# A minibinder on the strand surface of a Nocardia CAP family protein

The surface this binder covers, on a CAP family protein from Nocardia, centers on a strand of hydrophobic and aromatic residues. Nearby helices supply acidic side chains, and the surrounding loops offer both nonpolar patches and hydrogen bond partners.

The target sequence is: MRFGRFLSLGVAALMATAVSGVGAATAQPSATCGGVSFAEDMLNAHNQRRAKHQSPPLVLDPTVTSTAQRWADKLLKKRELAHSVGTGYGENLFYMMGDQVTGFGVTKAWYDEIKDYDFNNPGYSQTTGHFTQVVWKNSQRLGVGIACDGTRSYAVANYDPAGNMGGVSSSDTSQHYRENVGRPS

The starting minibinder, 65 residues long, is: MEIEMERTEDAIVIFQLSKNDIRVKVYTRDGSEDPLAAKDFPIDPADNYRLIIDGDTITLRKVER

The predicted pose of the binder on its target:
Amino acid sequence: MRFGRFLSLGVAALMATAVSGVGAATAQPSATCGGVSFAEDMLNAHNQRRAKHQSPPLVLDPTVTSTAQRWADKLLKKRELAHSVGTGYGENLFYMMGDQVTGFGVTKAWYDEIKDYDFNNPGYSQTTGHFTQVVWKNSQRLGVGIACDGTRSYAVANYDPAGNMGGVSSSDTSQHYRENVGRPS
Amino acid sequence: MEIEMERTEDAIVIFQLSKNDIRVKVYTRDGSEDPLAAKDFPIDPADNYRLIIDGDTITLRKVER
Repeated sequence: MRFGRFLSLGVAALMATAVSGVGAATAQPSATCGGVSFAEDMLNAHNQRRAKHQSPPLVLDPTVTSTAQRWADKLLKKRELAHSVGTGYGENLFYMMGDQVTGFGVTKAWYDEIKDYDFNNPGYSQTTGHFTQVVWKNSQRLGVGIACDGTRSYAVANYDPAGNMGGVSSSDTSQHYRENVGRPS
Repeated sequence: MEIEMERTEDAIVIFQLSKNDIRVKVYTRDGSEDPLAAKDFPIDPADNYRLIIDGDTITLRKVER
């Protein structure tokens, strides 16, 4: 659907409207990157994709979001790109230099790995792992962190329960992926 | 892991990190939907790297911490 991309661009216009209409204490993102609607836009982008794969919608969770935001802040402060450890969450990371980020655009970057996914041979691949986490059926809660300094942007999505569940064998792992990564409709 | 690069003014660079791999996409600022260059690189999270962009060729070179 080509018009879905135009709706993503239309989200930028909505975000500008929302920013102008809300002068009260809103979410405090690091710097001005992503704006106050970044997490909501990322949630909506996830749920649009998840619906195509028969996955239930995620909900934003404040605890998972606090964890994701702390990690995004740390990545920016250290200027590092690394997964968090010890949270128990699934995690997608995004780092950009040279432009502004949106929750819709970041989600698209992760989801577009679907081009490399072989639905006839489901399983883990480092080239498709962001896509499979986006649509992972058993994930229920989303946390979103965003930090930037005008030239660097770090986005963190955490998922609870974690997706990309492996098994003790390739066939066990394939079964987890078959169950959790539906074919698009 | 830190990633250095020199050509940010002319391009938009997106990094998507997996456990042992990183996907790098380089876009021009002209709004094209297709990246100028895209490649997956094996990485060690304990190491640092330098991204080199030369036309449509991208290289990720290990550097000292």

All structures and binding outcomes described here come from computation, not from measurement.

In the starting model, the binder's second strand runs alongside the target's strand, with backbone hydrogen bonds from binder V13 to target M97 and from binder F15 to target Y95. The binder's first strand also reaches target M97, while the loop after its second strand meets target Q126. Each variant makes one edit to the binder and is compared with the current lead, which at first is the starting design.

## The first two strands and the loop between them

The first variant changes E to A at position 2, in the binder's first strand. E2 lies close to target E80, so two negative charges are neighbors. The variant is predicted to bind worse and is set aside. It has no reliable modelled placement on the target, so contacts cannot explain why removing an apparent repulsion fails to help.

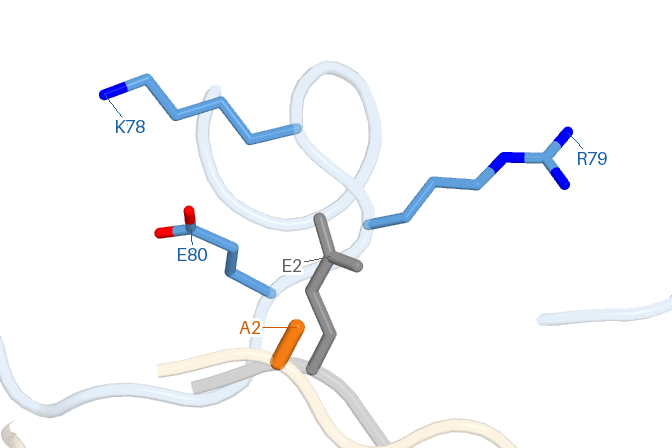
E to A at position 2 is overlaid on the earlier pose, with the old side chain in gray, the new one in orange, and target K78, R79 and E80 in blue. Each close-up shows one of several predicted models, with close polar atoms joined by dashes; the text follows the consensus of the predictions, so the two can differ.

In the second strand, V to L at position 13 alters a residue whose backbone hydrogen bonds to target M97. This edit is computed to be unfavorable, and V13 stays. The variant's binding geometry is uncertain. One plausible reason for the result is that valine branches at its beta carbon, which favors an extended strand, whereas leucine branches farther out.

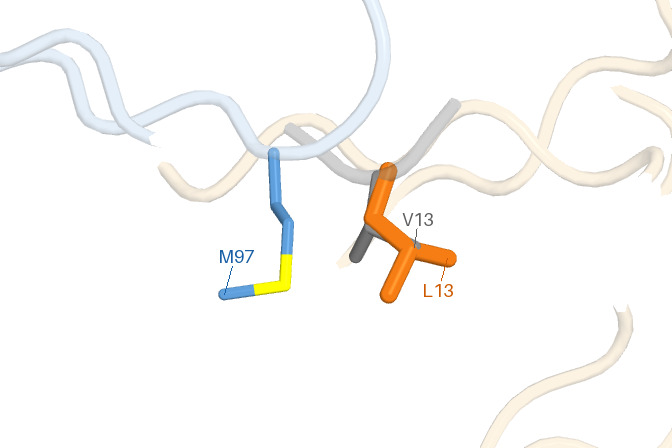
V to L at position 13 is superimposed on the earlier pose beside target M97.

One residue along, I to V at position 14 takes a methyl group from a side chain that rests against target F94 and M96. The variant is predicted to bind far better and becomes the current lead. V14 touches the same two residues, while binder Q16 loses its contact with target W110. These contacts do not account for so large a gain, though the smaller side chain may let the paired strands settle together more comfortably.

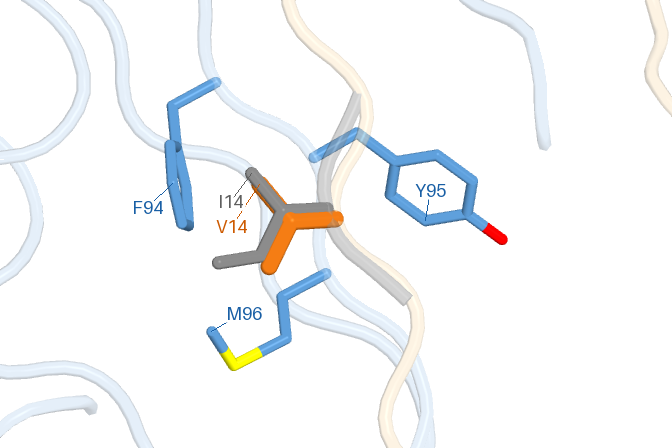
I to V at position 14 is shown with target F94, Y95 and M96.

The edit A to L at position 11 falls in the loop leading into the second strand, where alanine only grazes target M97 and G98. It is computed to be favorable, so L11 joins V14 in the current lead. Leucine makes equally faint contact with those residues. Any benefit may therefore be indirect, perhaps through the shape of the binder's own loop.

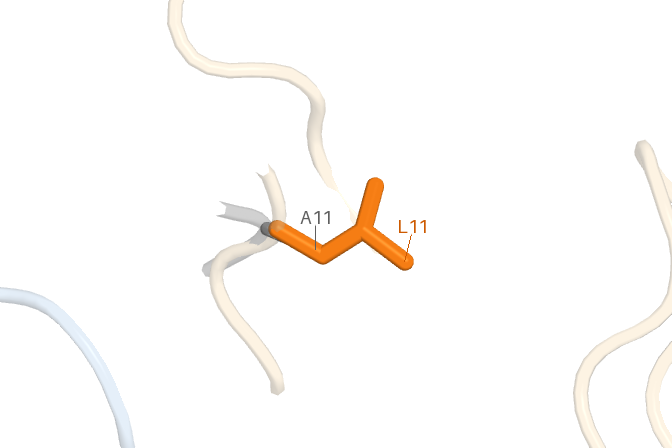
A to L at position 11 is shown with no target residue near enough to draw.

## The second strand and the loop facing target Q126

N to Y at position 20 puts an aromatic ring on a loop residue whose backbone hydrogen bonds to target Q126. The resulting design is predicted to bind far worse and is dropped. The binder shifts on the target, and Y20 merely brushes Q126 without the hydrogen bond. Asparagine adopts turn conformations that are costly for most residues, so tyrosine may distort this loop.

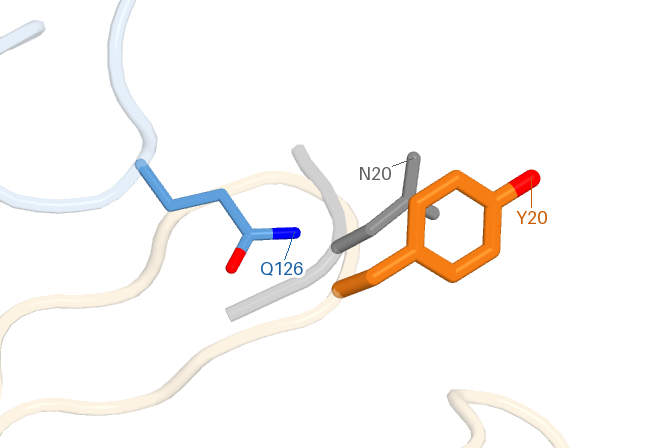
N to Y at position 20 appears next to target Q126.

In the same loop, K to I at position 19 replaces a lysine that makes only glancing contact with target H83, Y124 and Q126. The edit is computed to be strongly unfavorable, and the current lead keeps K19. No dependable arrangement of the complex emerges. A branched, hydrophobic residue may be poorly suited to a loop position that accommodates flexible, charged lysine.

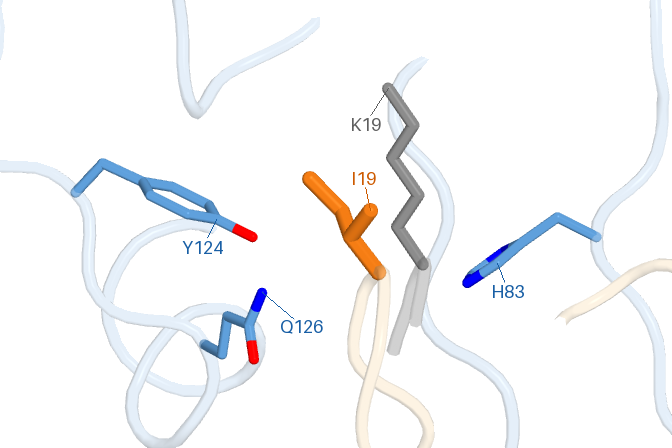
K to I at position 19 is drawn with target H83, Y124 and Q126.

Binder S18 hydrogen bonds to the backbone of target Q126, and S to N at position 18 offers a longer polar side chain. This variant is predicted to bind worse, so serine remains. N18 keeps the hydrogen bond, lies against Q126 and adds a hydrogen bond to target H130. The extra contacts leave the outcome unexplained, although fitting an amide here and stripping away its water could cost more than they return.

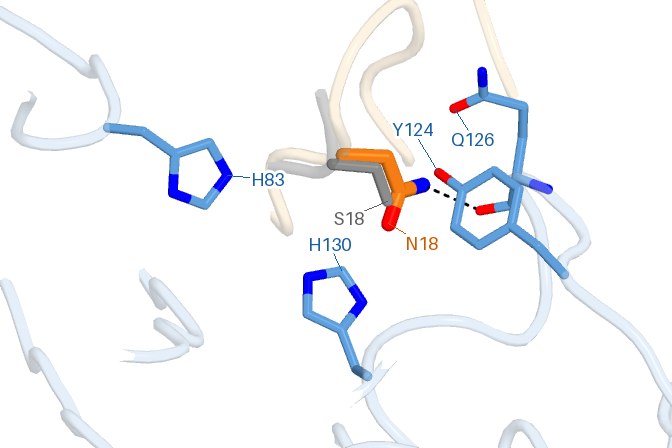
S to N at position 18 is shown among target H83, Y124, Q126 and H130.

Back in the second strand, F to M at position 15 exchanges a rigid ring for a flexible chain. F15 leans on target Y95 and pairs with its backbone. The variant is predicted to bind better, and the current lead now carries L11, V14 and M15. Methionine preserves both interactions with Y95 and also reaches target L81. Elsewhere, binder M5 gains contact with target Y95, binder V13 with target M97, and binder Q16 with target F94. This pattern suggests that a pliable side chain allows a closer fit along the strand.

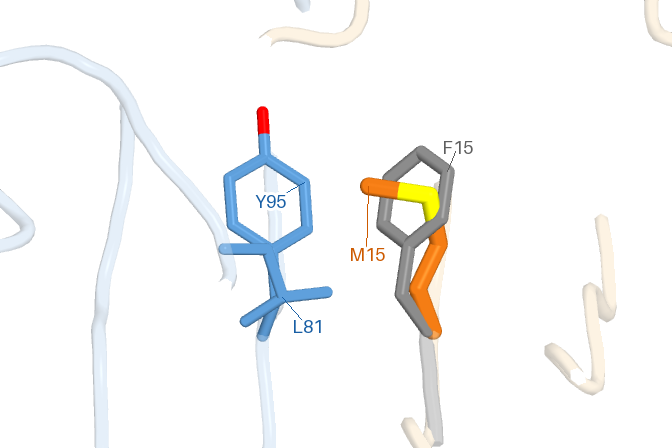
F to M at position 15 is shown with target L81 and Y95, the old binder overlaid on the new pose.

With M15 in place, S to N at position 18 is tried again. Here serine both rests against target Q126 and hydrogen bonds to its backbone. Once more the edit is computed to be unfavorable and is not kept. N18 bonds to the Q126 backbone and to target H130, but no longer nestles against Q126, and binder K19 loses its backbone hydrogen bond to that residue. Farther away, binder R29 settles against target G98 and leaves target R5. Taken together, the two asparagine variants suggest that this spot suits the smaller serine.

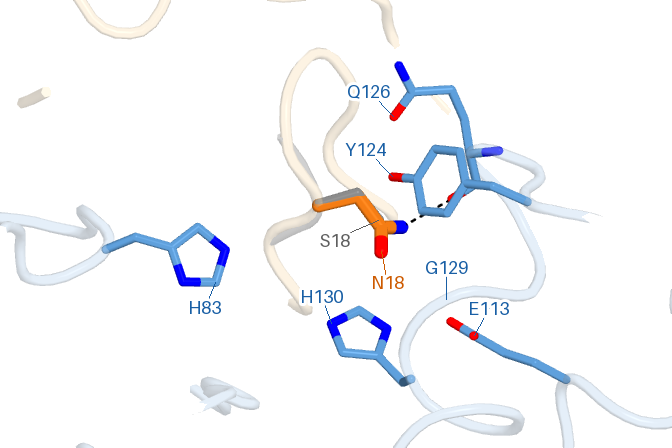
S to N at position 18 is drawn with target H83, E113, Y124, Q126, G129 and H130.

## Around target M97 and G98

V to I at position 13 enlarges a residue that now touches target M97 as well as pairing with its backbone. Predicted binding is about the same, and the current lead retains valine. I13 keeps both interactions, and binder R29 gains contact with target G98. Since isoleucine is tolerated where leucine is not, beta branching seems to matter more than size, although the two are tested in different leads.

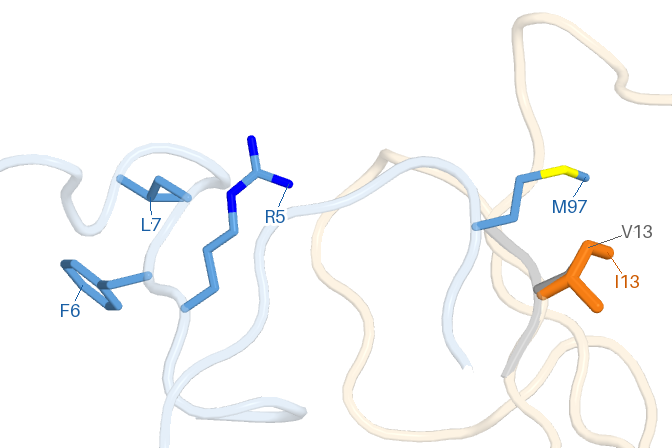
V to I at position 13 appears with target R5, F6, L7 and M97.

The edit D to N at position 10 removes a negative charge from a loop residue with no lasting target contact. It is computed to be neutral, so D10 stays. N10 likewise finds no consistent partner, which probably explains the indifference. Binder R29 is no longer close to target R5, with no evident benefit.

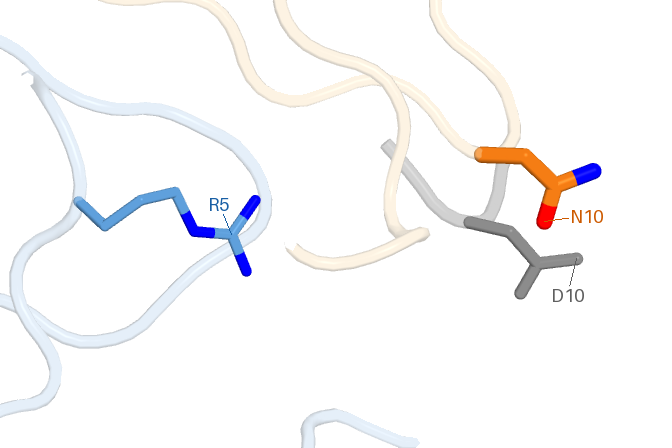
D to N at position 10 is shown with target R5.

R to N at position 29 alters that arginine directly. In its binder loop, R29 hydrogen bonds to the backbone of target G98 but sits near the positive charge of target R5. The variant is predicted to bind about as well as the current lead, which stands unchanged. N29 only skims both residues, and binder Q16 loses contact with target F94. Relief from repulsion may roughly offset the lost interactions.

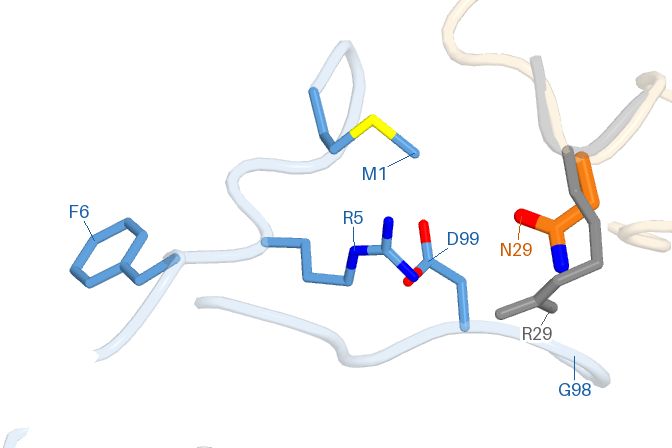
R to N at position 29 is drawn with target M1, R5, F6, G98 and D99.

In the first strand, M to N at position 5 substitutes a short amide for a side chain lying against target Y95 and M97. This edit is computed to be highly unfavorable and is discarded. N5 loses Y95 and scarcely reaches M97. The binder also shifts, and its R29 moves away from target R5. Asparagine probably lacks the length and nonpolar surface needed to cover this hydrophobic patch.

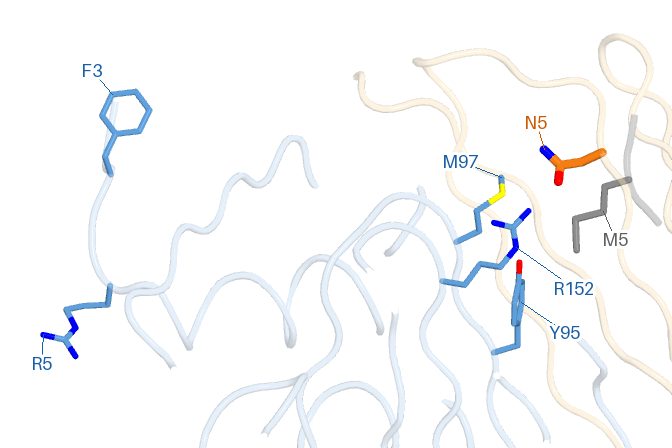
M to N at position 5 is shown among target F3, R5, Y95, M97 and R152.

Binder T8 touches target M97 from the following loop, and T to L at position 8 makes it larger and more hydrophobic. The variant is predicted to bind far worse, leaving T8 in place. Its position on the target is too uncertain for contacts to be read. Leucine may crowd the site, or the loop may depend on threonine's hydroxyl and branching for its shape.

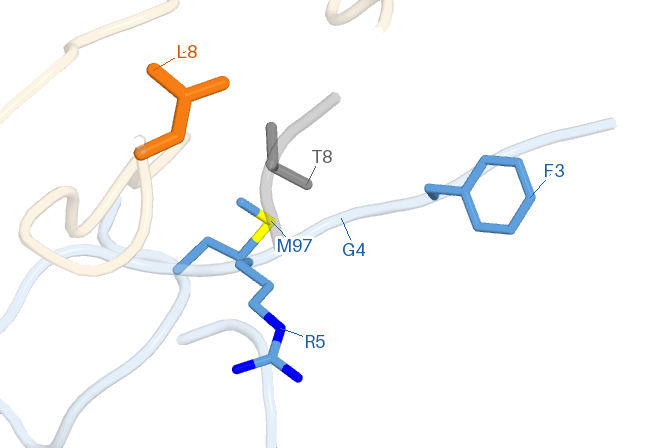
T to L at position 8 is overlaid on the earlier pose with target F3, G4, R5 and M97.

## Where the second strand meets the target's helix

Q to R at position 16 brings in a longer, positively charged side chain. Q16 fits against target F94, A109 and W110, and hydrogen bonds to the A109 backbone and to target E113. The edit is computed to be very unfavorable, and glutamine is retained. The variant yields no trustworthy model of the complex. Although arginine could in principle pair with E113, it is probably too long for a niche where glutamine's amide already has well-placed partners.

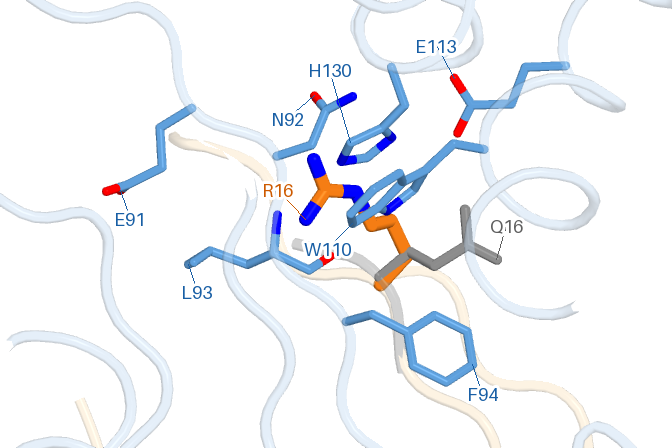
Q to R at position 16 is superimposed on the earlier pose with target E91, N92, L93, F94, W110, E113 and H130.

## The whole interface

The best design of the series combines A to L at position 11, I to V at position 14 and F to M at position 15. It is predicted to bind far better than the starting design, and its interface is modelled with confidence.

Its sequence is: MEIEMERTEDLIVVMQLSKNDIRVKVYTRDGSEDPLAAKDFPIDPADNYRLIIDGDTITLRKVER

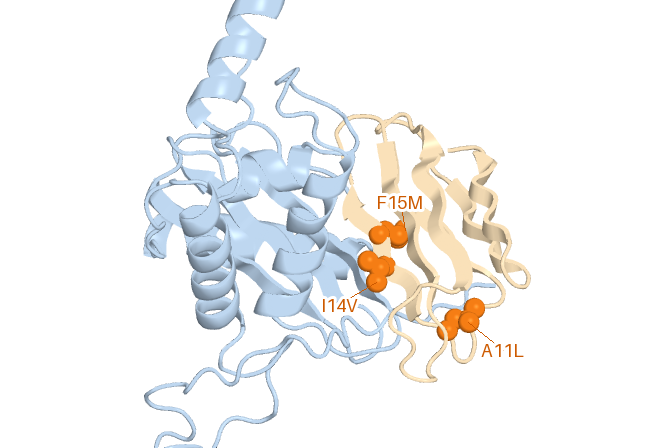
The final complex shows the target in pale blue and the binder in pale orange, with side chains that differ from the start as orange spheres.

The predictions favor a binder strand that pairs with the backbone of target Y95 and M97 and carries modestly sized hydrophobic side chains: beta-branched V or I at position 13, compact V at 14 and flexible M at 15. They also favor M5 and T8 against target M97, L11 in the adjoining loop, and Q16 reaching the target's helix. Binder L17, against target L81, A82, H83 and L93, and binder R23, in salt bridges with target E113 and D116, also support the modelled interface, though no variant tests them.

Beside target Q126, the predictions prefer the polar binder loop of S18, K19 and N20, while positions 10 and 29 tolerate asparagine. The edits to avoid, on this computed evidence, are added bulk at positions 8, 16, 18 and 20, isoleucine at 19, leucine at 13, a short polar residue at 5 and alanine at 2.